# Designing a minibinder for the FDX-ACB domain

The target is the FDX-ACB domain of the phenylalanine--tRNA ligase beta subunit from Leptospira interrogans serogroup Icterohaemorrhagiae serovar copenhageni.

Target sequence: SQFPEAEIDLSILVGEKENTNVFTDLVKLERIPELKEGWVYSQFMGGNVPEGKKSVSYRFRLVNYERTFTQERIKEISDQLVILAGKNGFVLR

Starting binder: GYAELEERVNNDPNIRLVLPEPPEYLEDMDTDEYEYYLGTAEFHPIGSDEPFLVVKAILRVSKETGNITIHKILEIQ

The predicted pose of the binder on its target:
Amino acid sequence: SQFPEAEIDLSILVGEKENTNVFTDLVKLERIPELKEGWVYSQFMGGNVPEGKKSVSYRFRLVNYERTFTQERIKEISDQLVILAGKNGFVLR
Amino acid sequence: GYAELEERVNNDPNIRLVLPEPPEYLEDMDTDEYEYYLGTAEFHPIGSDEPFLVVKAILRVSKETGNITIHKILEIQ
Repeated sequence: SQFPEAEIDLSILVGEKENTNVFTDLVKLERIPELKEGWVYSQFMGGNVPEGKKSVSYRFRLVNYERTFTQERIKEISDQLVILAGKNGFVLR
Repeated sequence: GYAELEERVNNDPNIRLVLPEPPEYLEDMDTDEYEYYLGTAEFHPIGSDEPFLVVKAILRVSKETGNITIHKILEIQ
């Protein structure tokens, strides 16, 4: 793409038995046209994370082949991902 | 090898694992319990953007939990 890419990071608090790979699969089903990739960007325990839990951050790479992203469009996509996480019982950080 | 380092980074809850780029799925290593990936892994203190260690490694991801551990460090950057 000749236009700058954008990134969205989303962090969730998950338990040891929660499958964090499910979220990236759920995101694919949203069929967001600009969303090219999503992966676990970081994970950690400790700090202020409750015992038995971990903090997992996802990074989503966004590409637009037609124009430069507006902040409004990036926010729309981010809000959609936040709603998706909440609908599936994930606790946002 | 790097077995002691692997154990240290896998077992310290205060180390934040960062994958700066999407890692490459290693389909031929797949098992019922785990997926394996090749990629760059950074290790940071919690709250820091500065890694104290950067490696090229094989990563192991639990199919049950999504938990990521370092299976094998291939080289230290």

Every structure and outcome here reflects a computer model's view of the interface, not a laboratory measurement.

## The binder's first strand and nearby loops

Q: Binder loop residue N14 grazes target M45, G46 and G47. With the starting binder as the baseline, is N14->Y a predicted upgrade or downgrade for binding?

A: A downgrade. Y14 rests against target G46, while binder I46 loses that contact, so the ring may be displacing it. Binder K63 gains a backbone hydrogen bond to target N21, but binder T65 loses one to target K54.

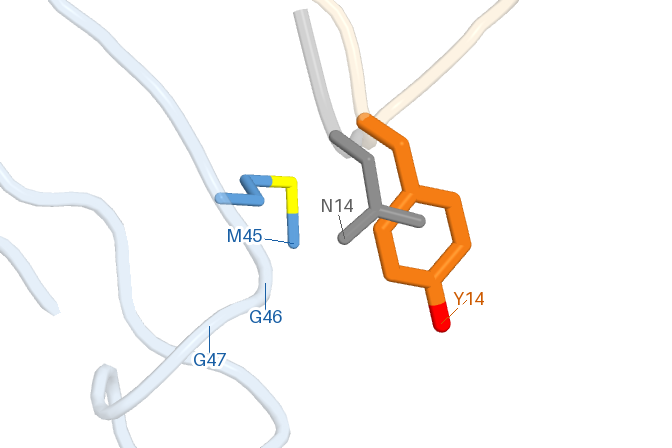
N14->Y beside target M45, G46 and G47, with the old side chain gray, the new one orange and target residues blue. These views use one predicted model apiece and draw its polar contacts as dashes; only those that persist from model to model count as bonds in the text.

Q: Binder loop residue P22 lies against target E37 and W39. What is the expected binding outcome of P22->D?

A: Likely far weaker than the baseline. The binder cannot be placed reliably, so its new contacts are unknown. Proline's rigid ring may be needed to shape this loop.

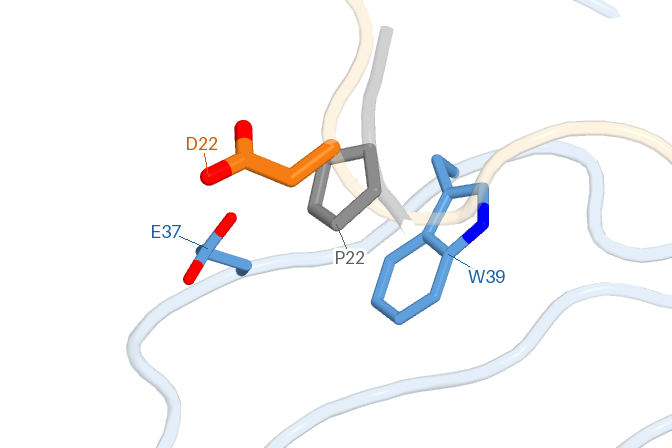
P22->D, overlaid on the earlier design's pose, with target E37 and W39.

Q: V18, in the binder's first strand, packs against target Y41. True or false: V18->W is predicted to bind less tightly than the baseline.

A: True. W18 keeps that contact and adds packing and a hydrogen bond with target S42. However, binder L17 trades its backbone pairing and packing with target Q43 for a backbone bond to S42, and binder I46 leaves target F44. The bulky indole probably distorts the strand pairing, at a cost that a new bond from binder G66 to target Q43 does not cover.

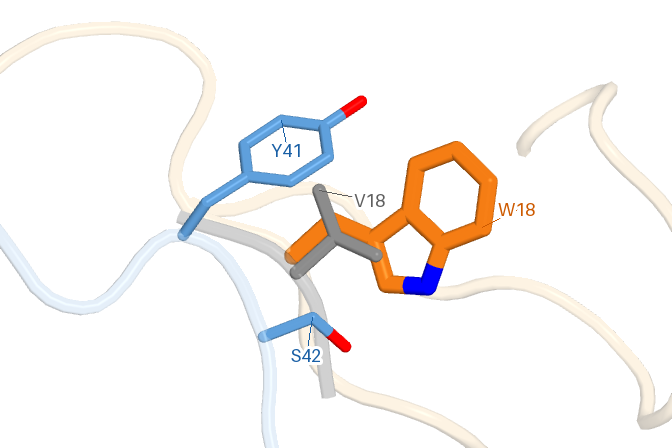
V18->W with target Y41 and S42.

## Around target S42 and Q43

Q: Binder I15, in the first strand, brushes target Q43 and F44. Binder N67, in the fourth, brushes target Q43 and K54. Can I15->H with N67->V be expected to benefit binding?

A: No, the pair is predicted to be detrimental. H15 skims only target F44, V67 skims target E16, Q43 and K54, and binder I46 loses its packing against target G46. These small shifts do not identify which mutation is responsible.

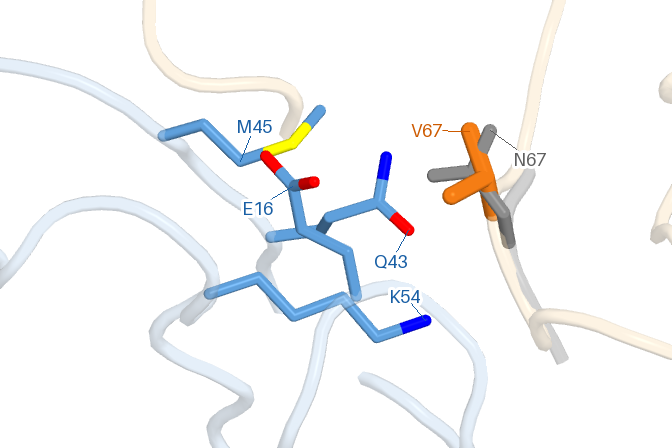
N67->V with target E16, Q43, M45 and K54.

Q: Binder E35, in the second strand, lightly touches target N21. Binder I68, in the fourth, packs against target V40 and Q43, and its backbone bonds to Q43. With E35->K and I68->S, would the modelled complex be more or less stable?

A: Less stable. K35 makes no lasting contact, and S68 keeps the backbone bond but loses the packing. Removing that hydrophobic contact is a plausible cause, though this design does not separate the mutations.

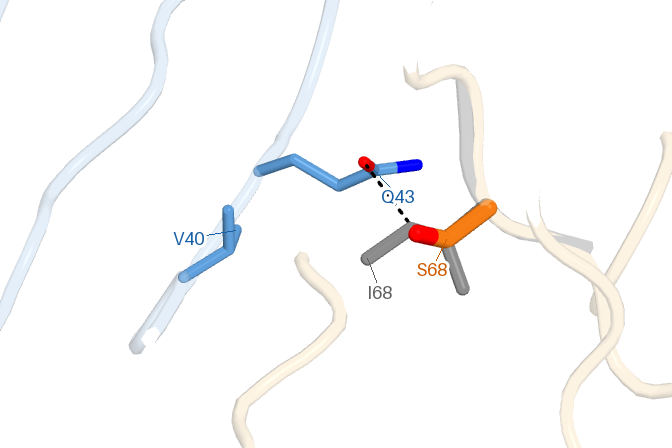
I68->S with target V40 and Q43.

Q: R16, in the binder's first strand, leans on target F44. Is R16->E a predicted upgrade or downgrade for binding?

A: An upgrade, and it becomes the baseline. E16 still meets target F44 and adds packing and a hydrogen bond with target S42. A shorter side chain able to accept a hydrogen bond probably suits the serine hydroxyl better than arginine does.

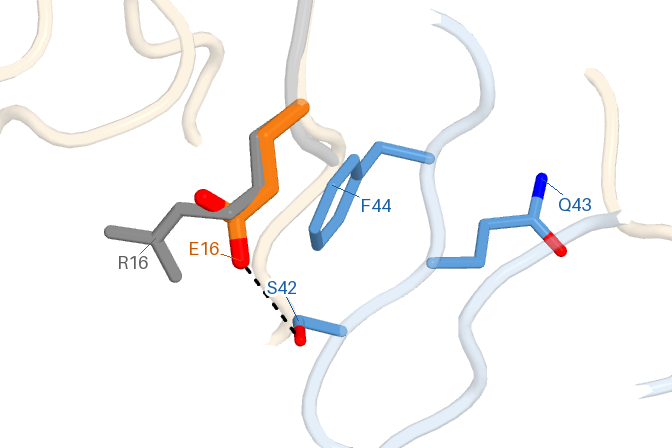
R16->E with target S42, Q43 and F44.

Q: Next along the strand, binder L17 pairs backbone to backbone with target Q43 and packs against it. What is the expected binding outcome of L17->F?

A: Likely impaired relative to the baseline. F17 keeps both interactions, so the contacts do not explain the loss. An aromatic ring may simply fit less comfortably here.

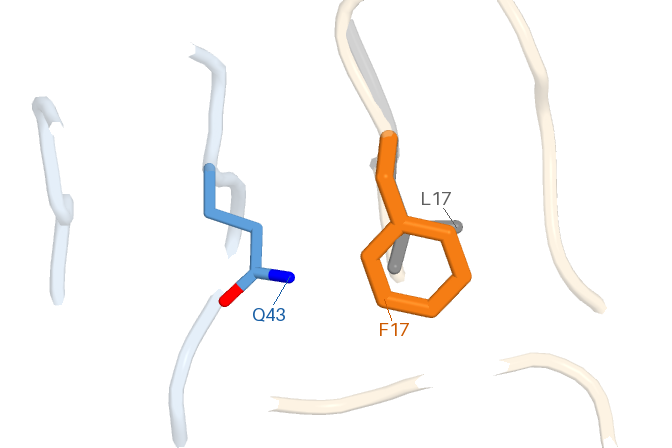
L17->F with target Q43.

## Along the target from W39 to M45

Q: Binder loop residue L19 hydrogen-bonds through its backbone to target W39 and Y41, while binder P23 grazes W39. True or false: L19->I with P23->V is predicted to bind less tightly than the baseline.

A: True, and by a large margin. I19 keeps both bonds, V23 has no consistent contact, and binder S62 loses a backbone bond to target N21. Branching close to the backbone or removing a proline could reshape the loop, but neither is tested alone.

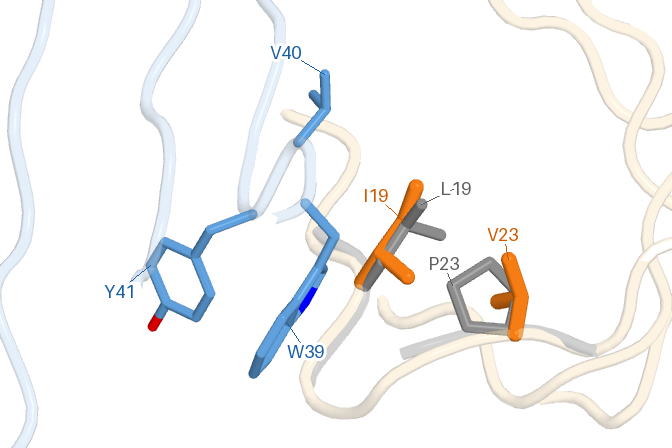
L19->I and P23->V with target W39, V40 and Y41.

Q: In the binder's loops, N14 now skims target G46 and G47, and binder E21 skims target W39. Can N14->G with E21->Q be expected to benefit binding?

A: Yes, the pair is predicted to be beneficial, and both join E16 in the baseline. G14 forms a backbone-to-backbone hydrogen bond with target M45, while Q21 still only brushes target W39. Glycine's flexibility may allow the new bond, although Q21 could also contribute to the gain.

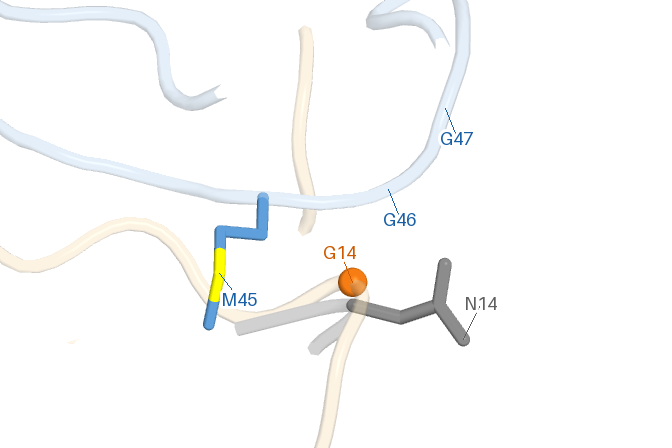
N14->G with target M45, G46 and G47.

Q: Binder E16 hydrogen-bonds to target S42 and packs against S42 and F44. With E16->Q, would the modelled complex be more or less stable?

A: About equally stable, so E16 stays. Q16 makes the same contacts, suggesting that hydrogen bonding and shape matter more than negative charge. Elsewhere, binder P22 and K63 gain contacts with target E37 and N19 respectively, while binder L17 loses packing against target Q43.

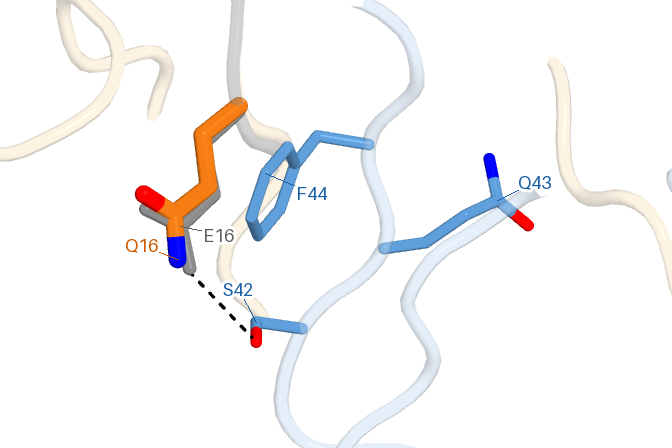
E16->Q with target S42, Q43 and F44.

Q: Binder I15 sits loosely by target Q43 and F44, and the backbone of binder L19 bonds to target W39 and Y41. Is I15->V with L19->T a predicted upgrade or downgrade?

A: A downgrade. V15 remains peripheral, while T19 keeps both bonds and adds one to the backbone of target V40. Binder L17 loses packing against target Q43, binder E64 loses its bond to target N19, and binder K63 switches from target N21 to N19. Those losses may outweigh the added bond, and either mutation could cause them.

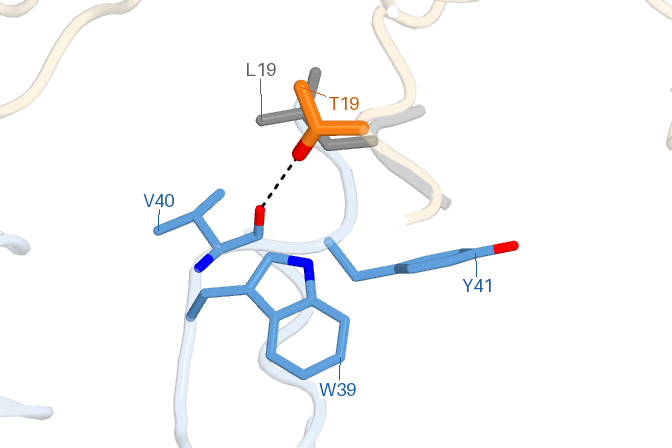
L19->T with target W39, V40 and Y41.

Q: In this baseline, binder P22 rests on target W39. What is the expected binding outcome of P22->L?

A: Likely severely impaired. L22 packs against both target E37 and W39, and binder K63 moves its backbone bond from target N21 to N19, which hardly explains so large a drop. Since aspartate and leucine both fare badly, proline's backbone constraint is probably what counts.

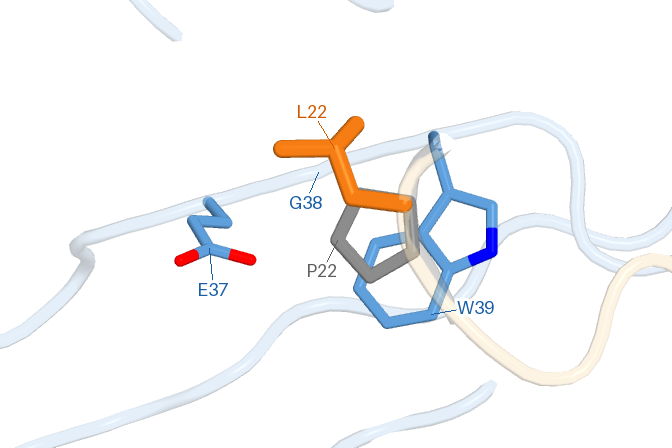
P22->L with target E37, G38 and W39.

Q: Binder L17 holds target Q43 through backbone pairing and packing. True or false: L17->V is predicted to bind less tightly than the baseline.

A: False; predicted binding is roughly equal, and L17 stays. V17 preserves both interactions, binder V18 gains packing against target S42, and binder E64 loses its bond to target N19. The position seems to tolerate a smaller aliphatic group better than a ring.

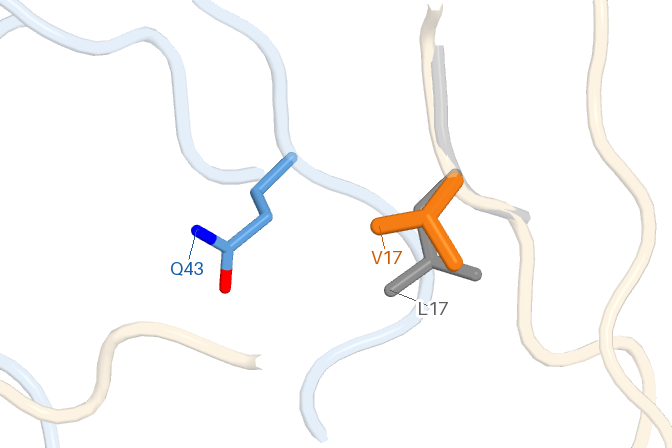
L17->V with target Q43.

## The binder's second and fourth strands

Q: Y36, in the binder's second strand, has no persistent contact with the target. Can Y36->K be expected to benefit binding?

A: Yes, it is predicted to be beneficial and enters the baseline. K36 has no persistent contact either, so direct interactions do not explain the gain. An effect on the binder's fold or overall charge is possible.

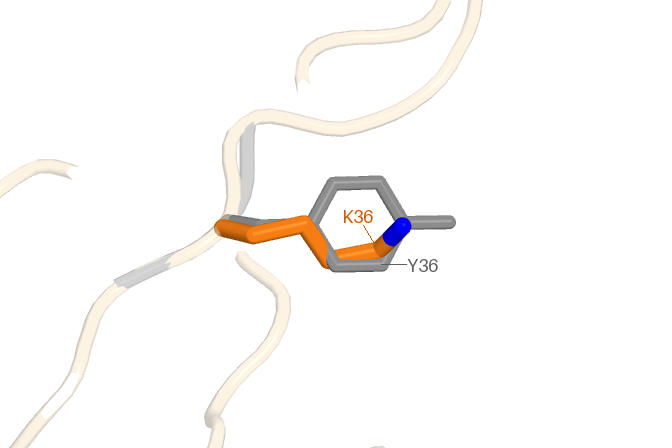
Y36->K, with no target residue close enough to be drawn.

Q: Binder Q21 grazes target W39, and binder N67 now hydrogen-bonds to target K54 and the backbone of target E16. With Q21->I and N67->Y, would the modelled complex be more or less stable?

A: Less stable. I21 still only skims target W39, while Y67 exchanges both hydrogen bonds for packing against target Q43 and K54. The small amide probably suits this polar site better, though I21 may share the blame.

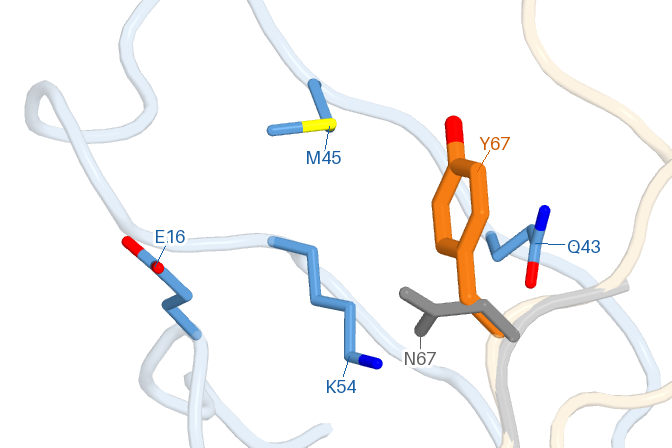
N67->Y with target E16, Q43, M45 and K54.

Q: Binder I68 still lies against target V40 and Q43, with a backbone bond to Q43. Is I68->S alone a predicted upgrade or downgrade?

A: A large downgrade. S68 retains only the backbone bond. Binder V18 and I46 gain packing against target S42 and G47 respectively, but this does not compensate. With the mutation isolated, the likely cause is that small, polar serine cannot cover target V40 as isoleucine does.

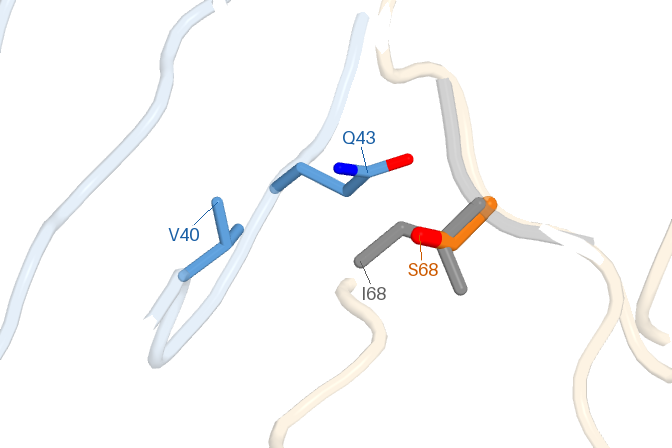
I68->S with target V40 and Q43.

## The whole interface

The best design carries N14->G, R16->E, E21->Q and Y36->K. It is predicted to bind far better than the starting binder, and its interface is modelled with confidence.

Final binder: GYAELEERVNNDPGIELVLPQPPEYLEDMDTDEYEKYLGTAEFHPIGSDEPFLVVKAILRVSKETGNITIHKILEIQ

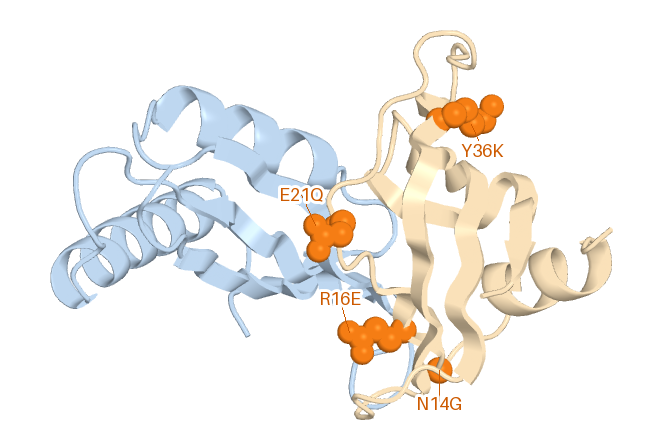
The final complex, with the target pale blue, the binder pale orange and side chains that differ from the start as orange spheres.

The predictions favor a binder that pairs its backbone with target M45, Q43 and Y41 through positions 14, 17 and 19. Along this stretch of the binder, they prefer glutamate or glutamine at 16 to engage target S42 and F44, leucine or valine at 17, and valine at 18. Glycine at 14, glutamine at 21, leucine at 19 and proline at 23 are supported only by paired mutations.

They strongly favor keeping binder P22 against target W39 and binder I68 against target V40 and Q43. The best model also has binder I46 on target F44, binder residues 62, 64, 65 and 67 supplying hydrogen bonds, and lysine at binder position 36, away from direct contact. The changes to avoid in the binder, by these predictions, are aromatic bulk at 14, 17 or 18, loss of proline at 22, serine at 68 and, less certainly, replacement of the amide at 67.